# Tuning a minibinder against a Radiobacillus oxidoreductase

The target is an NAD(P)-dependent oxidoreductase from Radiobacillus, possibly a single domain of it.

Target sequence: MIVIHNCFHWIGYHLIQKFLEEGYEVTGCDSIQSEKKENLHMFVGRNSHFEFVDTLPENRIADNDVIYIDVQSNLLSIQNQQNDTHTINIPMLFGPFMDRDKDGFYEKENYISFDSETFQEEAIWIDDYMEVLWSILMDNPSSKDWVVKPFSKSVRQEEDEDNVLYIRQTEPTANRLKQLEEHYQTFANIY

Starting binder: LSEEEEMRSLRAVEVKTVEGGYEVRYEIRGVEVVKFAKNKEELDKILDDLLEKLEKYMEKLEKR

Here is the predicted structure of the unmutated complex.
């Protein structure tokens, strides 16, 4: 069973979909204060394996069958099945329902254009991140913090700790951006 | 991915001597990842982790 706080943050939405696709029961909690979150709630609410709650269950101690995930602005806070707490960073991600405008998005206070060298070199497609995240959460649970980075022109991080993974995306960023633009055109009123 | 492509992916674990240590390339669920090891002890830990993941994968195939 998976419990997700801030579950209708756009990354939380992808977490819901990923765990449902893998056959898990998912409980989500969020403050639904936008039309976007209302629409995301309606999309997942048709799945009988998803339950939305206004407040998290009072039993906050994980048991052998429960993983708790808190979606924050730049990291995931994880309480695993052994009741250990750790974090996994959120790199520069892009994908369906990301917070964006026509030409780019804000990362904190900085505007990042989809045409920028920064985006082209650093962005990671949401599905690639979800596959690696799945492995970190399910294949080898750990109490250690993980850092996921793009494998780009920066040659290596010589000061990296053991818990750093570099992702090379499955497809070029331009191909994924074209896919995202098609999605954006189809669902623009929900973004 | 076919089973044949998955087996080739497992065989595609690459270890490369680089400045300052070793570079290990492998796949997670179709996504290529890279880890860096500063020395042989770290490299051995990475390879041990990969062997453990391979064992889990083989068990999954047997249960199908």
């Amino acid at each position: 069973m998976i419990v997700i706080h801030n579950c209708f943050h756009w990354i939380g939405y992808h977490l819901i979909q990923k765990f449902l696709e893998e056959g898990y029961e998912v409980t989500g909690c969020d403050s639904i204060q936008s039309e976007k979150k209302e629409n995301l709630h309606m999309f997942v609410g048709r799945n009988s394996h998803f339950e939305f709650v206004d407040t998290l269950p009072e039993n906050r101690i994980a048991d052998n069958d429960v993983i708790y995930i808190d979606v924050q602005s730049n990291l995931l806070s994880i309480q695993n099945q052994q009741n250990d707490t750790h974090t996994i960073n959120i790199p520069m991600l892009f994908g369906p329902f990301m917070d964006r405008d026509k030409d780019g998005f804000y990362e904190k206070e900085n505007y990042i254009s989809f045409d920028s060298e920064t985006f082209q070199e650093e962005a990671i497609w949401i599905d690639d991140y979800m596959e690696v995240l799945w492995s970190i959460l399910m294949d080898n649970p750990s109490s250690k913090d993980w850092v996921v980075k793009p494998f780009s022109k920066s040659v290596r991080q010589e000061e990296d700790e053991d818990n750093v993974l570099y992702i090379r995306q499955t497809e070029p960023t331009a191909n994924r951006l074209k896919q995202l633009e098609e999605h954006y055109q189809t669902f623009a009123n929900i973004y | 991915l076919s089973e044949e492509e998955e087996m080739r992916s497992l065989r595609a674990v690459e270890v490369k001597t680089v400045e300052g240590g070793y570079e290990v390339r492998y796949e997670i669920r179709g996504v290529e990842v890279v880890k860096f090891a500063k020395n042989k002890e770290e490299l051995d830990k990475i390879l041990d982790d990969l062997l453990e993941k391979l064992e889990k994968y083989m068990e999954k195939l047997e249960k199908r």

All structures and outcomes here are computed rather than measured, and real binding may differ.

## Trial 1

We mutate the starting binder, our first parent: Glu19 to Met, Arg29 to Tyr and Glu32 to Asp. Glu19 grazes target Arg156, Arg29 forms salt bridges with target Glu22 and Glu131, and Glu32 pairs its backbone with target Arg168. Do these mutations leave binding intact?

Prediction: No, they impair it, and the parent stays. The variant has no reliable placement on the target. Tyrosine cannot replace Arg29's salt bridges, which may contribute.

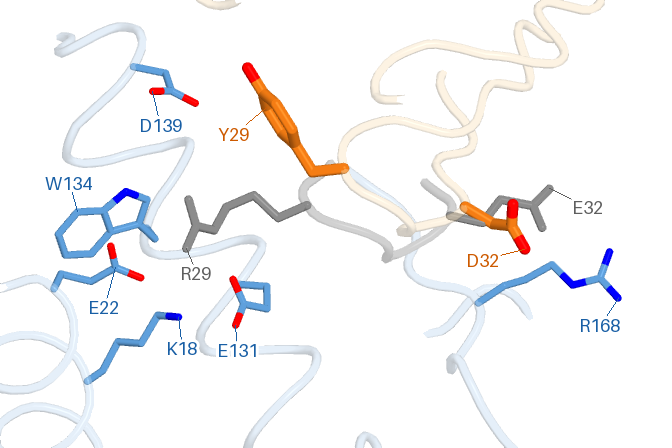
Arg29 to Tyr and Glu32 to Asp, overlaid on the parent's pose near target Glu22, Glu131 and Arg168, with old side chains gray, new ones orange and target residues blue. Only one of the repeated predictions is pictured each time, with dashes for its possible hydrogen bonds; the text follows the consensus of the predictions, so the two can differ.

## Trial 2

Binder Gly30, in a loop, brushes target Thr170, while helical Asp49 has no lasting contact. Gly30 to Asp with Asp49 to Gly: keep or toss?

Prediction: Toss; binding worsens. No dependable pose emerges. The loop may need glycine's flexibility, or the new glycine may destabilize the helix.

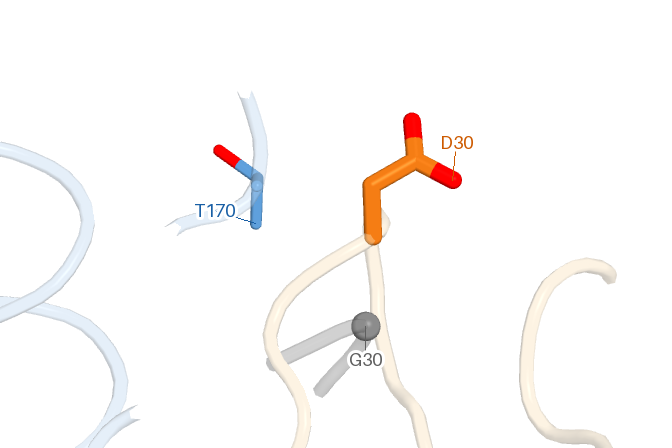
Gly30 to Asp near target Thr170.

## Trial 3

Lys35, on the binder's third strand, rests against target Leu165. Would Lys35 to Arg raise or lower binding relative to the parent?

Prediction: Raise it, most likely, making this the new parent. Arg35 keeps Leu165 and also reaches target Trp146. Its flat guanidinium group probably suits the aromatic ring better than lysine's compact tip.

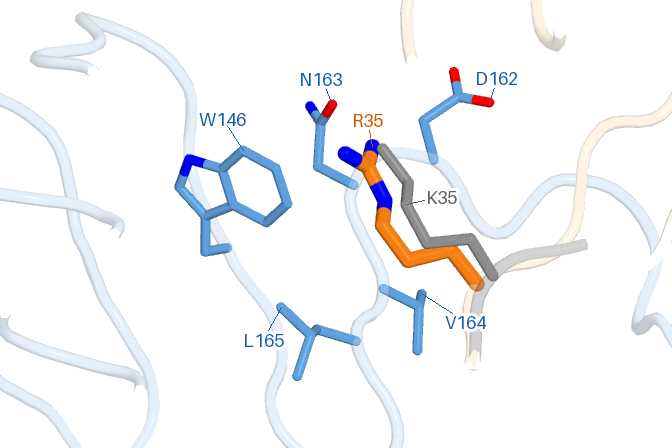
Lys35 to Arg beside target Trp146 and Leu165.

## Trial 4

Next come Arg29 to Trp, Val34 to Asn and Lys56 to His. Binder Arg29 pairs with target Glu22, Glu131 and Asp139, Val34 lies against target Phe151, and Lys56 against Asp139. Does this variant outperform the parent?

Prediction: No, it binds far worse and is dropped. Its position on the target is uncertain. Removing positive charges near acids and putting a polar group beside Phe151 are both plausible costs.

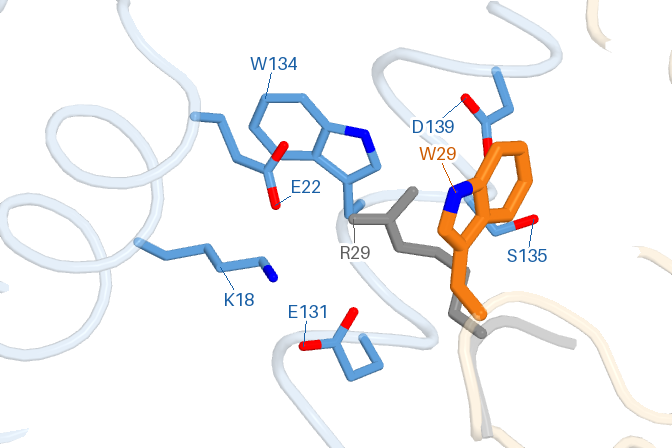
Arg29 to Trp, overlaid on the parent's pose near target Glu22, Glu131 and Asp139.

## Trial 5

Binder Val34 touches target Phe151 and pairs its backbone with target Tyr166. On the second helix, Glu42 sits near the like-charged target Asp162, and Tyr57 has no regular partner. Is binding preserved, improved or reduced by Val34 to Ile, Glu42 to Arg and Tyr57 to Asp?

Prediction: Improved, and all three carry forward. Ile34 keeps its contacts and adds packing against Tyr166, Arg42 forms a salt bridge with Asp162, and Asp57 stays uninvolved. Binder Arg35 also gains a hydrogen bond to Asp162's backbone. Fuller packing and turning repulsion into attraction could each help.

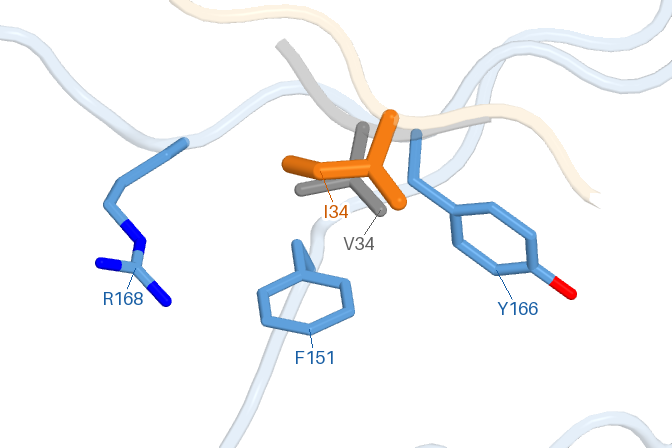
Val34 to Ile beside target Phe151 and Tyr166.

## Trial 6

Consider Arg35 to Met, Phe36 to Met and Lys56 to Gln. Binder Arg35 engages target Trp146, Leu165 and Asp162, Phe36 rests on target Gln157 and Tyr166, and Lys56 hydrogen-bonds to target Asp139's backbone. Does binding survive intact?

Prediction: No, it weakens, so the parent stands. Met35 retains only Leu165, Met36 touches target Arg156 and Tyr166, and Gln56 loses its hold. The missing hydrogen bonds and Trp146 contact probably matter.

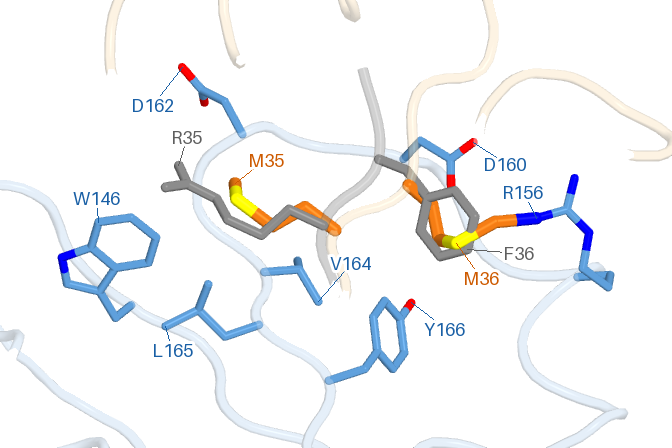
Arg35 to Met and Phe36 to Met near target Trp146, Arg156, Leu165 and Tyr166.

## Trial 7

Binder Arg8 and Glu32 form salt bridges with target Glu22 and Arg168, respectively, and Arg35 lies across target Trp146 and Leu165. Arg8 to Leu, Glu32 to Asp and Arg35 to Tyr: keep or toss?

Prediction: Toss; binding worsens sharply. The model finds no convincing arrangement. Leucine cannot form a salt bridge, aspartate may fall short of Arg168, and tyrosine may fit poorly, but these effects cannot be separated.

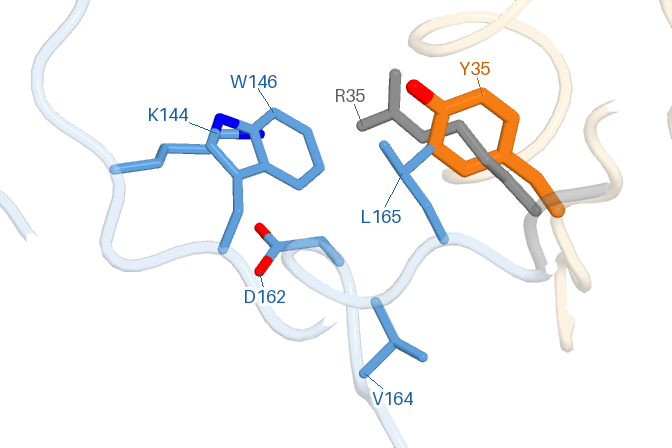
Arg35 to Tyr near target Trp146, Asp162 and Leu165.

## Trial 8

Ile28, on the binder's second strand, only skims target Ser135, and Asp49 now has a backbone hydrogen bond with target Asn140. Would Ile28 to Asn with Asp49 to Leu raise or lower binding?

Prediction: Lower it, most likely, so neither is kept. Asn28 hydrogen-bonds to target Glu131's backbone and Leu49 leans on Asn140, while binder Lys53 loses its packing against target Asp139. The new hydrogen bond may not repay the cost of taking asparagine out of water.

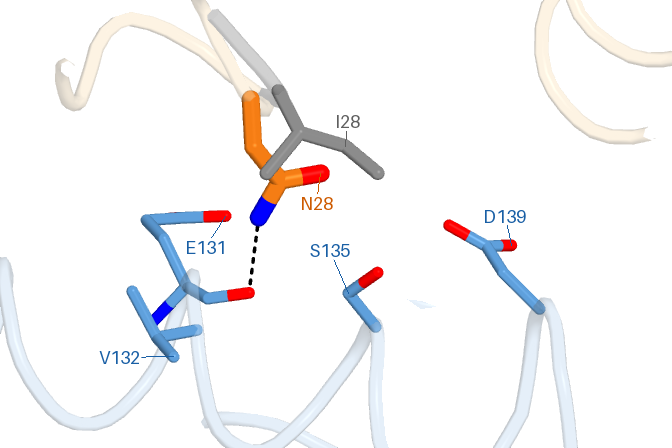
Ile28 to Asn near target Glu131 and Ser135.

## Trial 9

Now take Val31 to Lys, Arg35 to Lys and Glu52 to Lys. Binder Val31 nestles among target Asp128, Glu131, Val132 and Ile167, Arg35 covers target Trp146 and Leu165, and Glu52 grazes target Asn140. Does this variant beat the parent?

Prediction: No, it binds much less well and is discarded. No trustworthy pose is found. Lysine was already the poorer choice at 35, and it may be too long and charged for Val31's partly hydrophobic niche.

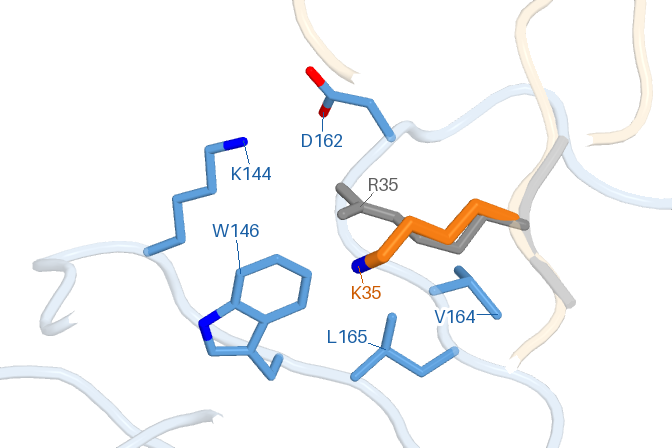
Arg35 to Lys, overlaid on the parent's pose near target Trp146 and Leu165.

## Trial 10

Binder Ile28 and Glu52 make only glancing contact with target Ser135 and Asn140, respectively, and Val33 touches target Leu165. Is binding preserved, improved or reduced by Ile28 to Phe, Val33 to Ile and Glu52 to Arg?

Prediction: Improved, giving a new parent. Phe28 spreads over target Glu131, Trp134 and Ser135, Ile33 adds target Val132, and Arg52 just brushes target Asp139 and Asn140. The larger hydrophobic side chains probably fill space along the target helix.

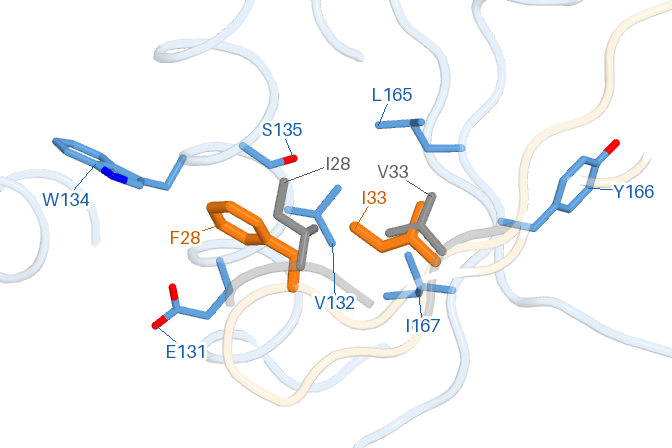
Val33 to Ile and Ile28 to Phe near target Val132, Trp134, Ser135 and Leu165.

## Trial 11

Binder Val18, in a loop, grazes target Gln157, and helical Leu50 has no persistent contact. Do Val18 to Ile and Leu50 to Val leave binding intact?

Prediction: Yes, and they improve it, so both carry forward. Neither new residue holds onto the target, leaving the gain without a direct explanation. Binder Arg52 and Lys60 do acquire salt bridges with target Asp139 and Glu22, while Lys53 loses its bridge to Asp139, perhaps because the helix shifts.

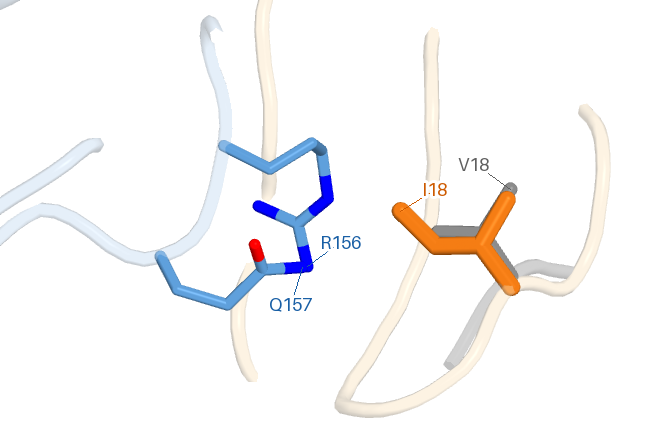
Val18 to Ile near target Arg156 and Gln157.

## Trial 12

Binder Arg35 engages target Trp146, Leu165 and Asp162, Phe36 lies against target Val155 and Tyr166, and Lys53 contacts target Ser135 and Asp139. Arg35 to Lys, Phe36 to Lys and Lys53 to Leu: keep or toss?

Prediction: Toss; binding falls steeply. Lys35 keeps only Leu165, and Leu53 touches Ser135 and target Met138. Lys36 gains a salt bridge with target Glu161 and hydrogen bonds to the target backbone, but leaves Val155. Exposed polar contacts may be poor compensation for the lost packing.

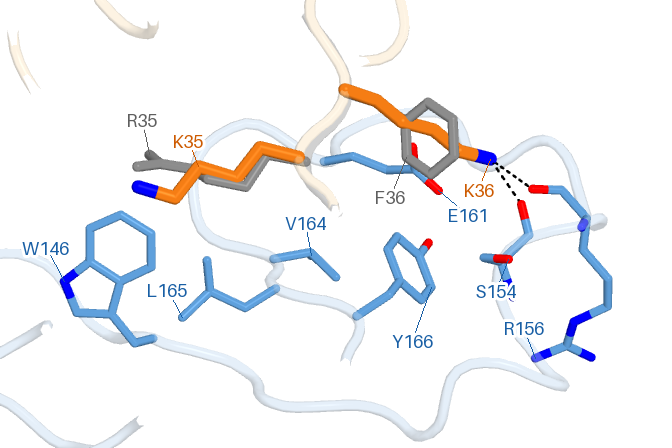
Phe36 to Lys and Arg35 to Lys near target Trp146, Glu161, Leu165 and Tyr166.

## Trial 13

Arg25, on the binder's second strand, sits near target Arg168, another positive charge. Would Arg25 to Thr raise or lower binding?

Prediction: Neither; binding is likely about the same, and the parent stays. Thr25 hardly reaches Arg168, and binder Val31 loses contact with target Ile167. The repulsion may be mild, or its relief offset by that loss.

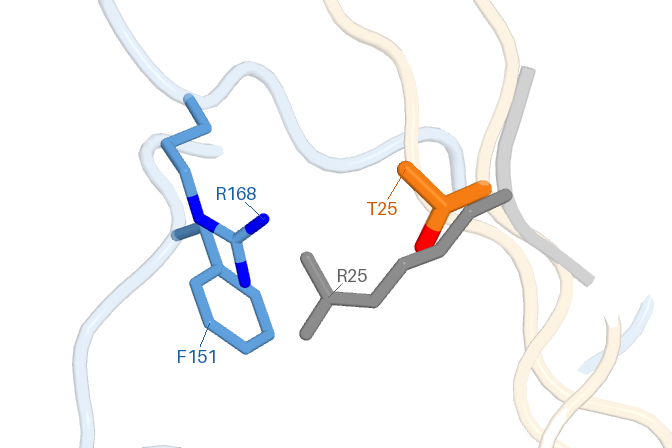
Arg25 to Thr near target Phe151 and Arg168.

## Trial 14

Binder Phe28 covers target Glu131, Trp134, Ser135 and Met138. With Phe28 to Ile alone, does the variant outperform the parent?

Prediction: No, it binds less well, and Phe28 stays. Ile28 reaches only Ser135, and binder Lys53 and Lys60 lose hydrogen bonds to the target backbone. This lone mutation shows that phenylalanine contributes, probably because its broad ring spans more of the helix.

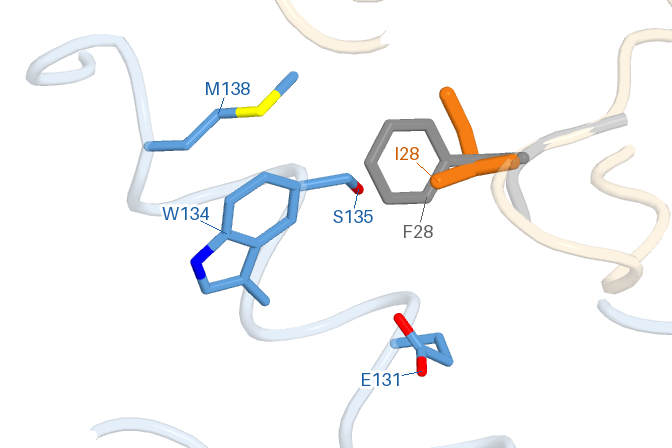
Phe28 to Ile near target Glu131, Trp134, Ser135 and Met138.

## Trial 15

Binder Lys16 has no stable contact, Lys53 hydrogen-bonds to target Ser135's backbone, and Lys60 has a salt bridge with target Glu22. Is binding preserved, improved or reduced by Lys16 to Arg, Lys53 to Leu and Lys60 to Tyr?

Prediction: Preserved, and the parent is retained. Arg16 remains uninvolved, and Leu53 touches Ser135 and target Met138. Tyr60 hydrogen-bonds to Glu22 and lies against target Trp134 and Met138, while binder Phe28 loses Met138. New packing may roughly balance what is surrendered.

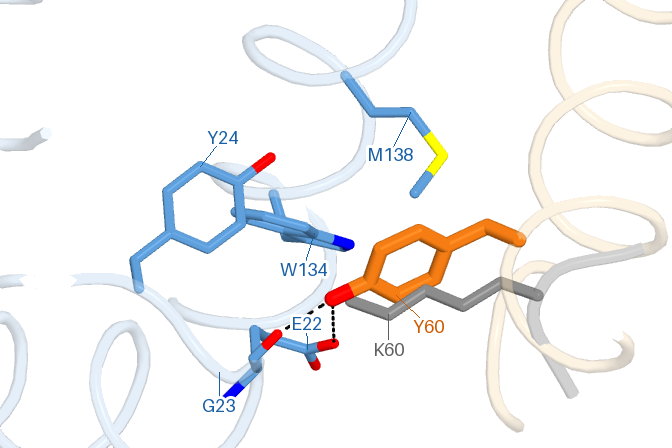
Lys60 to Tyr near target Glu22, Trp134 and Met138.

## Trial 16

Binder Arg35 rests on target Trp146 and Leu165 and hydrogen-bonds to target Asp162's backbone. Lys53 makes a similar bond to target Ser135. Do Arg35 to Leu and Lys53 to Arg leave binding intact?

Prediction: No, they impair it, and the parent stands. Leu35 still touches Trp146 and Leu165, and Arg53 forms a salt bridge with target Asp139, but both hydrogen bonds disappear and binder Phe28 loses target Glu131. Packing alone may be insufficient at 35, though Arg53 could share the blame.

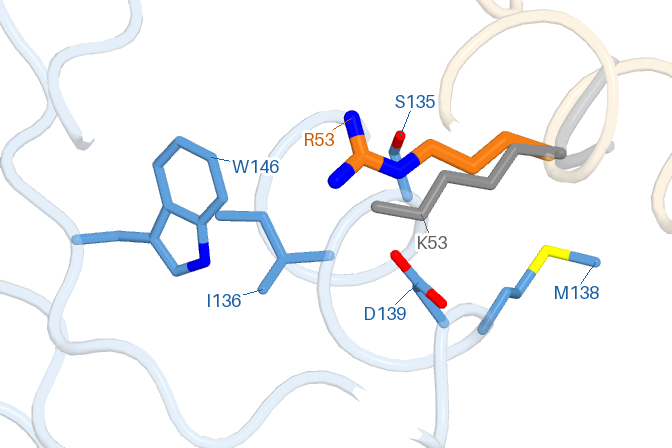
Lys53 to Arg near target Ser135 and Asp139.

## What this target wants

The best design comes from trial 11. It has a confidently modelled interface and is predicted to bind far better than the starting binder.

Final binder: LSEEEEMRSLRAVEVKTIEGGYEVRYEFRGVEIIRFAKNKERLDKILDDVLRKLEKDMEKLEKR

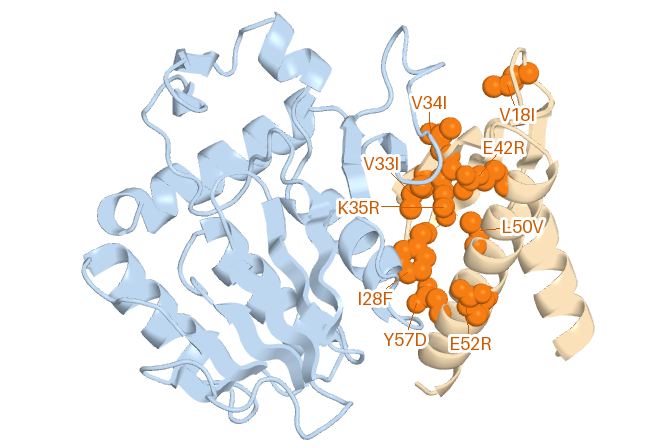
The final complex, with the target pale blue, the binder pale orange and side chains that differ from the start as orange spheres.

The predictions favor a binder whose third strand pairs, through the backbones of Glu32 and Ile34, with target Arg168 and Tyr166. Hydrophobic side chains support it: Val31 against target Ile167, Ile33 against Val132 and Leu165, Ile34 against Phe151, and Phe36 against Val155 and Tyr166. Single mutations give the clearest preferences: arginine over lysine at binder position 35, by target Trp146, and phenylalanine over isoleucine at 28, by target Trp134.

Around this core, the favored design meets target acids with positive charges: Arg29 with Glu22 and Glu131, Arg42 with Asp162, and Arg52 and Lys56 with Asp139. Binder positions 25, 53 and 60 appear more tolerant.

The predictions discourage replacing Arg29 or Arg35, shortening Glu32, and putting polar residues at 28, 31, 34 or 36, although most of that evidence comes from combined mutations.